Student: The surface this nanobody covers is mostly beta strands, with some adjoining loops, on the ribonuclease P protein subunit p14-like from Hydra vulgaris.

The target sequence is: MGKKKNVDNSITLLVHLELEDATQLTQFEYECAILSALESLHGQIGSAINFDIESYDQSFAKLTLNKSDMIKFWSALSLYGYYEGKRCAFRVAYDCQKINH

The starting nanobody is: QVQLVESGGGLVQAGGSLRLSCAASGFTFPILQMRWYRQAPGKEREWVAAILWDTGKTYYADSVKGRFTISRDNAKNTVYLQMNSLKPEDTAVYYCNVLSLGEGLDLYHYWGQGTQVTVSA

Modelled complex:
Amino acid sequence: MGKKKNVDNSITLLVHLELEDATQLTQFEYECAILSALESLHGQIGSAINFDIESYDQSFAKLTLNKSDMIKFWSALSLYGYYEGKRCAFRVAYDCQKINH
Amino acid sequence: QVQLVESGGGLVQAGGSLRLSCAASGFTFPILQMRWYRQAPGKEREWVAAILWDTGKTYYADSVKGRFTISRDNAKNTVYLQMNSLKPEDTAVYYCNVLSLGEGLDLYHYWGQGTQVTVSA
């Protein structure tokens, strides 16, 4: 194995939005939920955070964003508790074995 | 190689019960969710039930809530669908679907071949 050192300013996350009921969100609705969470905690600074949804399936998504935004992004999603009047929870994970080099 | 094997379908009278099984094998990455879908002749495939693999949280379509129960056996990578109080409109081919994580956090779907459920009046 070669050296796994790359300078990489991005991070990839698996983000699941767990809803109270069986509502199945489109990718657009899911993205709007993320934007609402970001704006709710951080205002305009949150809504300016760039992220890409690389794949999406029924409220599970592979996302990429700048590492510098990671703490704001994760904290906003973690504190977001309601979607359209129903309880929800964002579950965020990343691959610790995947080396950001 | 990933395989999904459904079983437990058959012919049953209205009011009866059946239990479907879906055994998953060959996965090298985590399973995220297992789902049941069904497709009646001439209709679009519809979602029936789902179970989150890590927490066991379950979800049901309104048409089956209270009659069907999804459950799992994590040691066997197997999901079950207990179908009670069956009605003729439940007649369909039932498909198992798995959402799996892949390399690089990619998302992959897998489908079984389906098992026929026929409910006679």

Tutor: Numbering runs sequentially along each chain, with no antibody scheme. Every structure and outcome here comes from computer prediction rather than laboratory measurement.

Student: The first round changes the binder's Gln33 to Met and Glu103 to Arg. What happens?

Tutor: Gln33, in CDR1, rests against the target's Phe60, while Glu103, in CDR3, has no lasting contact. The pair is predicted to weaken binding, so the start remains the running best. Met33 only grazes the target's Gln58 and Phe60, and Arg103 finds no partner. The contacts don't reveal which mutation is responsible.

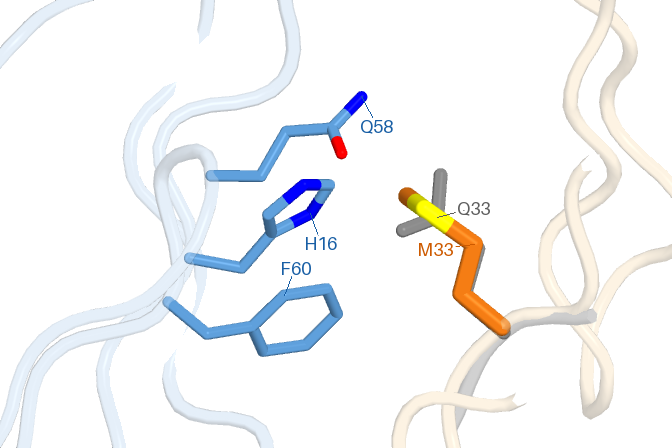
Gln33 to Met near the target's His16, Gln58 and Phe60, with the old side chain gray, the new one orange and target residues blue. The close-ups each come from a single predicted structure, whose polar contacts are dashed; some don't hold up in repeat predictions, and the text doesn't count them.

Student: What about Pro30 to Gln, Leu101 to Ala and His109 to Arg?

Tutor: Pro30 in CDR1 has no steady partner. In CDR3, Leu101 touches the target's Leu14 and His109 hydrogen-bonds to its Asp57. Predicted affinity rises, and all three carry forward. Gln30 stays free, Ala101 just brushes Leu14, and Arg109 forms a salt bridge with Asp57. The binder's Arg35 trades its own bridge to Asp57 for a hydrogen bond to Gln58. Arginine plausibly suits that carboxylate, but no mutation can take sole credit.

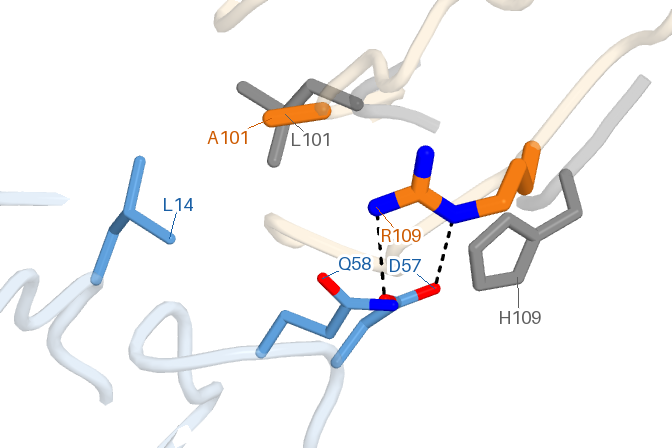
His109 to Arg and Leu101 to Ala, with the target's Leu14, Asp57 and Gln58.

Student: And Gly104 to Gln with Asp106 to Phe?

Tutor: Both CDR3 residues hold the target's Lys62, Gly104 by a backbone hydrogen bond and Asp106 by a salt bridge. Predicted affinity falls sharply, and the pair is dropped. The binder has no reliable placement, so new contacts can't be read. Phenylalanine cannot pair with lysine's charge as aspartate does, and losing glycine may restrict the loop's shape.

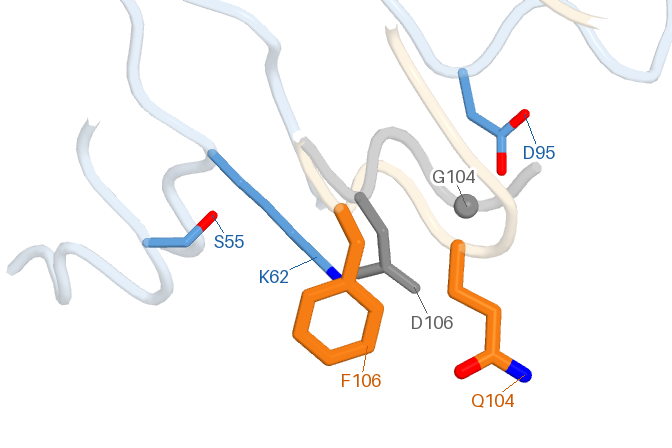
Asp106 to Phe and Gly104 to Gln, overlaid on the earlier pose, with the target's Ser55, Lys62 and Asp95.

Student: How about Gln33 to Phe, Leu105 to His and Arg109 to Asn?

Tutor: Gln33 meets the target's Phe60 and Arg109 bridges to Asp57. Leu105, in CDR3, lies over the target's Thr12, Leu13, Leu14 and Asp95. The set is computed to be strongly unfavorable. Phe33 touches Gln58 and Phe60, His105 loses Asp95, and Asn109 offers Asp57 only a hydrogen bond. Several contacts around the target's Glu18 to Ala22 also vanish. Polar histidine may suit the leucine-rich patch poorly, though the causes are entangled.

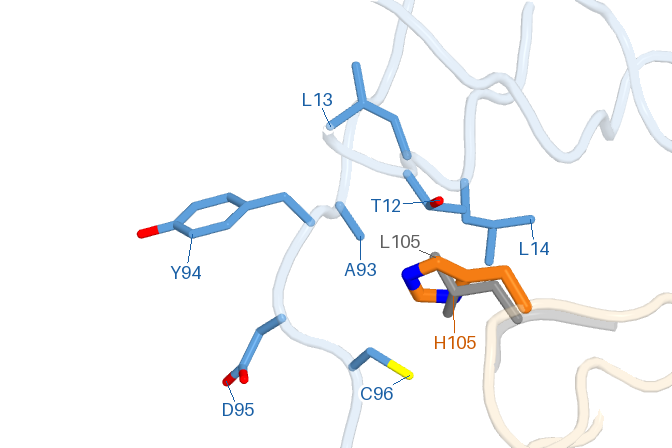
Leu105 to His, with the target's Thr12 to Leu14 and Ala93 to Cys96.

Student: What do Leu105 to Phe and Tyr108 to Glu do?

Tutor: Leu105 covers that same patch, and Tyr108 in CDR3 has no steady contact. Together they are predicted to strengthen binding, giving a new running best. Phe105 keeps leucine's partners and adds the target's Ala93 and Tyr94, while Glu108 stays unengaged. A broad nonpolar ring probably covers these strands more fully, although Glu108 could contribute indirectly.

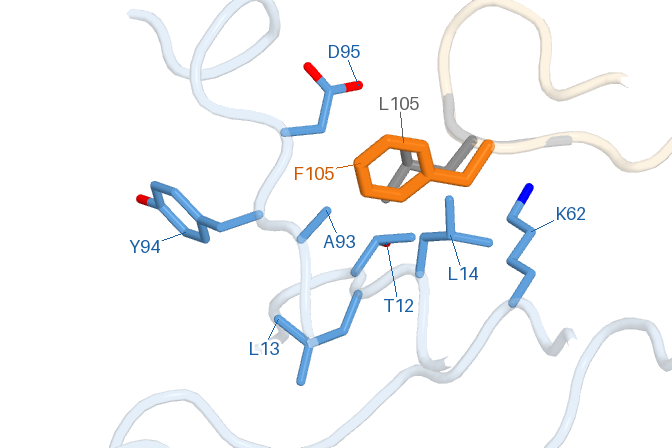
Leu105 to Phe, with the target's Thr12 to Leu14, Lys62 and Ala93 to Asp95.

Student: Suppose the only mutation is Glu103 to Asp.

Tutor: Glu103 has no regular partner on the target. Predicted affinity is essentially unchanged, and glutamate stays. Asp103 has no partner either, so shortening this side chain while keeping its charge seems to matter little.

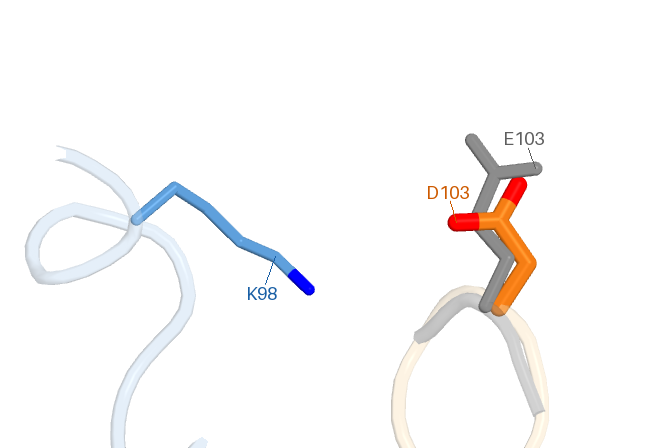
Glu103 to Asp, with the target's Lys98.

Student: What about Thr55 to Arg with Arg109 to His?

Tutor: Thr55 in CDR2 skims the target's Glu18, and Arg109 bridges to Asp57. Predicted affinity holds about level, so the running best stands. Arg55 gains a salt bridge to Glu18 but sits near the target's like-charged Arg91. His109 hydrogen-bonds to Asp57, and the binder's Arg35 resumes its bridge there. Gains and costs may cancel.

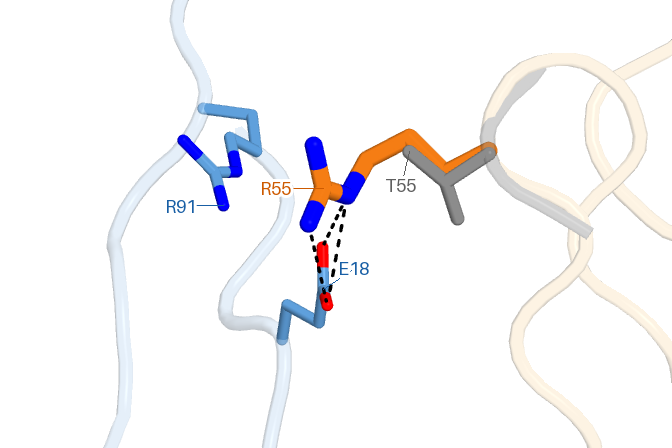
Thr55 to Arg, with the target's Glu18 and Arg91.

Student: And Tyr59 to Phe with Arg109 to Leu?

Tutor: Tyr59 in CDR2 hydrogen-bonds to the backbone of the target's Leu19 and leans on Asp21 and Ala22, while Arg109 pairs with Asp57. Predicted affinity decreases, and neither is kept. Phe59 preserves the packing but lacks the hydroxyl for that hydrogen bond. Leu109 touches Asp57 without complementing its charge. Either polar loss could matter, despite salt bridges gained by the binder's Arg35 and Lys57.

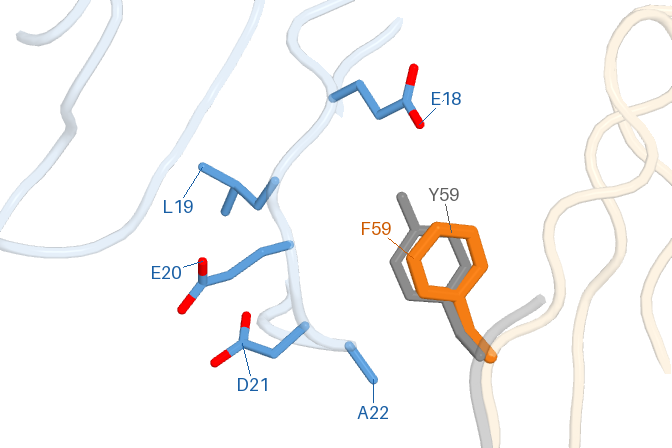
Tyr59 to Phe, with the target's Glu18 to Ala22.

Student: How do Glu103 to Tyr and Arg109 to Gly fare?

Tutor: Glu103 is unengaged, and Arg109 has its bridge to the target's Asp57. The combination is predicted to weaken binding greatly and is discarded. No trustworthy arrangement of the complex emerges. Glycine leaves no side chain to meet Asp57, a plausible cost, but Tyr103 may share the blame.

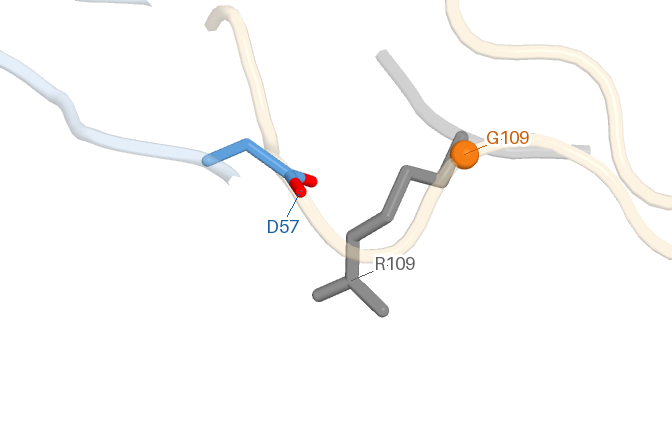
Arg109 to Gly, overlaid on the earlier pose, with the target's Asp57.

Student: What about Leu52 to Phe and Glu103 to Leu?

Tutor: Leu52 in CDR2 nestles against the target's His16, Glu18 and Phe60, and Glu103 remains free. Predicted affinity drops steeply. Phe52 has the same partners and Leu103 has none, while the binder's Lys57 lets go of Glu20 and bridges to Glu18. The bulkier ring may displace its neighbors, or the lost charge at 103 may matter. The contacts don't settle it.

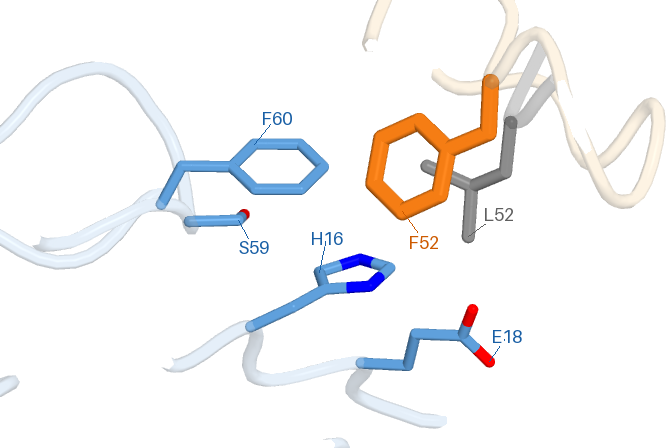
Leu52 to Phe, with the target's His16, Glu18, Ser59 and Phe60.

Student: What does Gln33 to Met do alone?

Tutor: Gln33 still rests against the target's Phe60. Predicted affinity increases, and Met33 joins the running best. It fits against both Gln58 and Phe60, the binder's Arg35 regains its bridge to Asp57, and Arg109 adds a hydrogen bond to the backbone of the target's Tyr56. Flexible, nonpolar methionine probably suits the aromatic surface. The first round's loss may therefore reflect Arg103, or the different residues then surrounding Met33.

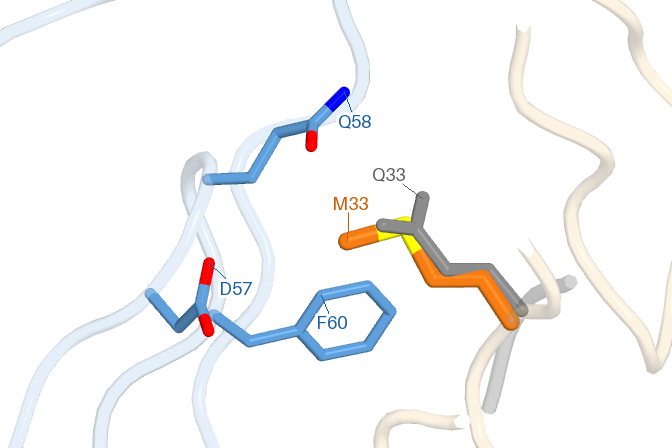
Gln33 to Met, with the target's Asp57, Gln58 and Phe60.

Student: And Tyr59 to Leu with Phe105 to Val?

Tutor: Tyr59 holds the target's Leu19 backbone, Asp21 and Ala22, and Phe105 spans the strands around Leu14 and Tyr94. This pair is computed to be unfavorable. Leu59 retains only Ala22. Val105 leaves the patch for the target's Glu54 and Ser55, and CDR1 picks up Lys98 and Ile99. The binder appears to shift, perhaps because the smaller side chains no longer anchor it.

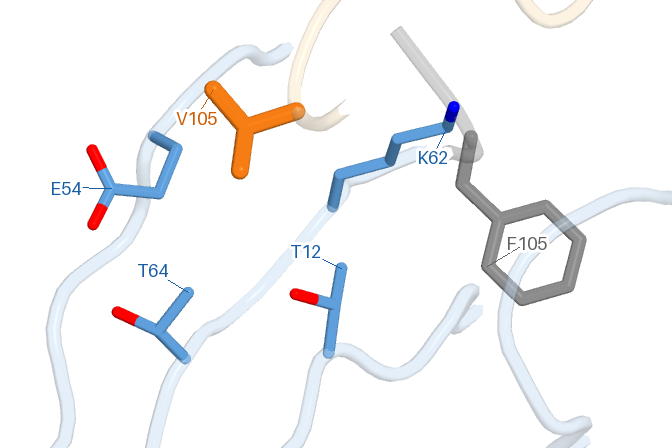
Phe105 to Val, with the earlier binder overlaid on the new pose, beside the target's Thr12, Glu54, Lys62 and Thr64.

Student: How about Leu52 to Gly and Leu99 to Met?

Tutor: Leu52 contacts the target's His16, Glu18 and Phe60, and Leu99 in CDR3 contacts Asp57 and Phe60. Predicted affinity falls a long way, so both leucines stay. Met99 keeps the same partners, but Gly52 loses them all. The gap left at 52 is the likelier cause, though it isn't tested alone.

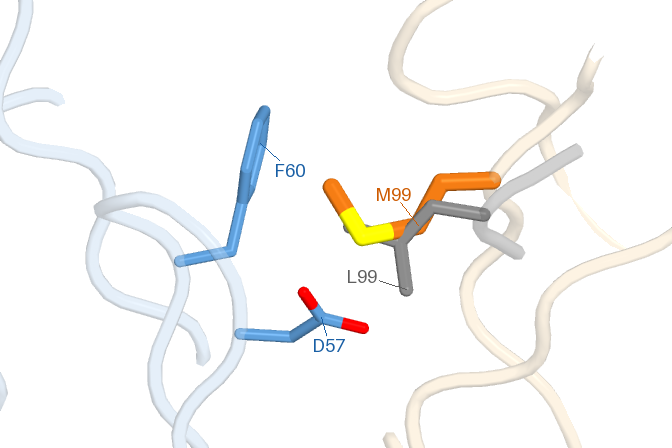
Leu99 to Met, with the target's Asp57 and Phe60.

Student: What happens with Tyr59 to His, Gly104 to Leu and Phe105 to Ile?

Tutor: Tyr59 bonds to the target's Leu19 backbone, Gly104 bonds to Lys62, and Phe105 covers its patch. These mutations are predicted to weaken binding severely. His59 keeps only Ala22, Leu104 hardly reaches Lys62, and Ile105 loses Ala93 and Asp95 while gaining Cys96. The binder's Leu32, Trp47 and Leu52 each lose a contact too, suggesting a widely disturbed fit.

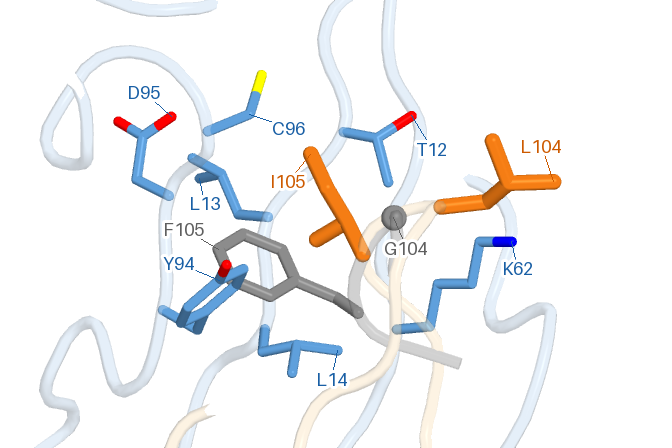
Phe105 to Ile and Gly104 to Leu, with the target's Thr12 to Leu14, Lys62 and Tyr94 to Cys96.

Student: And Met33 to Phe, Tyr59 to Thr and Gly104 to Leu?

Tutor: Met33 lies against the target's Gln58 and Phe60, with Tyr59 and Gly104 bonded as before. The result is computed to be highly unfavorable. Phe33 keeps those partners, and short Thr59 reaches only Ala22. Leu104 retains the backbone bond to Lys62 this time, so any advantage of glycine may lie in its size or flexibility.

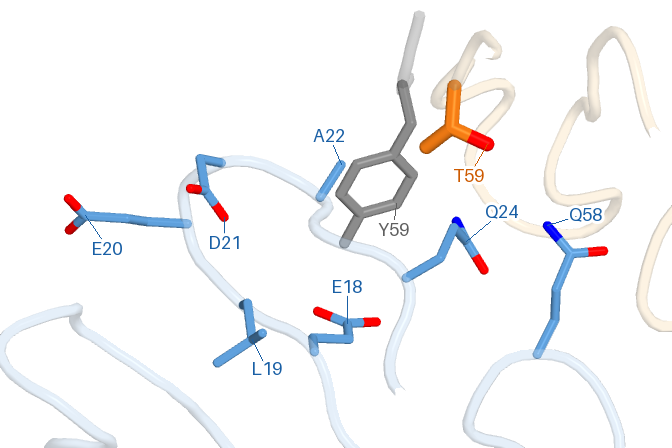
Tyr59 to Thr, with the target's Glu18 to Ala22, Gln24 and Gln58.

Student: What about Lys57 to Gln, Tyr59 to Phe and Glu103 to Ile?

Tutor: The binder's Lys57, in CDR2, lies along the target's Glu18 and Glu20 and hydrogen-bonds to the Glu20 backbone. Tyr59 bonds to Leu19, and Glu103 is free. Predicted affinity decreases, leaving the running best in place. Gln57 takes over bonding to the Leu19 backbone, Phe59 touches only Ala22, and Ile103 brushes the target's Ile99. Losing a positive charge and a hydroxyl probably loosens the hold on this acidic stretch.

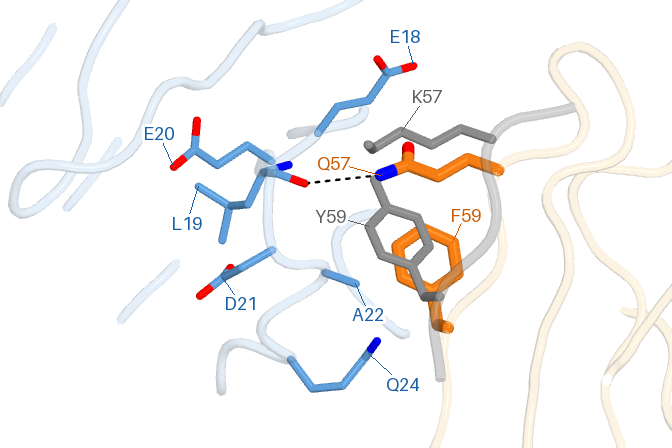
Tyr59 to Phe and Lys57 to Gln, with the target's Glu18 to Ala22 and Gln24.

Student: Which design is best overall?

Tutor: The one carrying Pro30 to Gln, Gln33 to Met, Leu101 to Ala, Leu105 to Phe, Tyr108 to Glu and His109 to Arg. Its predicted affinity is far above the start's, and its interface is modelled with confidence.

Its sequence is: QVQLVESGGGLVQAGGSLRLSCAASGFTFQILMMRWYRQAPGKEREWVAAILWDTGKTYYADSVKGRFTISRDNAKNTVYLQMNSLKPEDTAVYYCNVLSAGEGFDLERYWGQGTQVTVSA

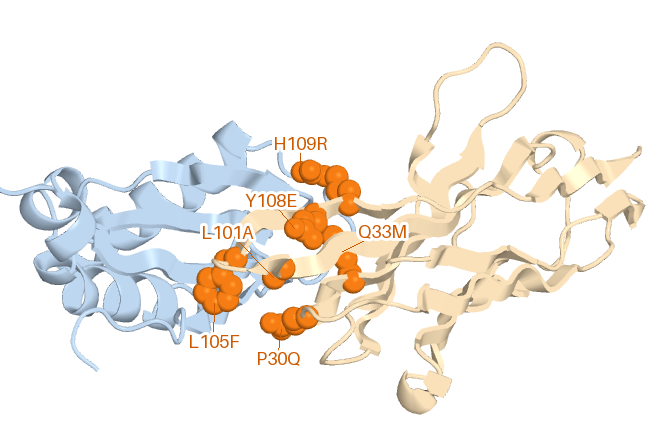
The whole final complex, with the target pale blue, the binder pale orange and the side chains that differ from the start as orange spheres.

Student: So what does this target want from a binder?

Tutor: The predictions favor nonpolar side chains around the target's Phe60, supplied by the binder's Leu32, Met33, Leu52, Leu99 and Leu107, and a broad ring at binder position 105 over the strands bearing Leu14 and Tyr94. They favor charge partners too: the binder's Arg35 and Arg109 for the target's Asp57, and Asp106, with Gly104 nearby, for its Lys62. The stretch from Glu18 to Ala22 appears best held by the binder's Lys57 and Tyr59.

They discourage replacing Tyr59 or Gly104, making position 52 much larger or smaller, putting phenylalanine at 33 or a small or polar residue at 105, and removing the acid at 103. At 109, asparagine, leucine and glycine all accompany losses, while histidine seems tolerated. These cautions come from combined mutations, so each is an inference. Only methionine at 33 is shown to raise predicted affinity by itself.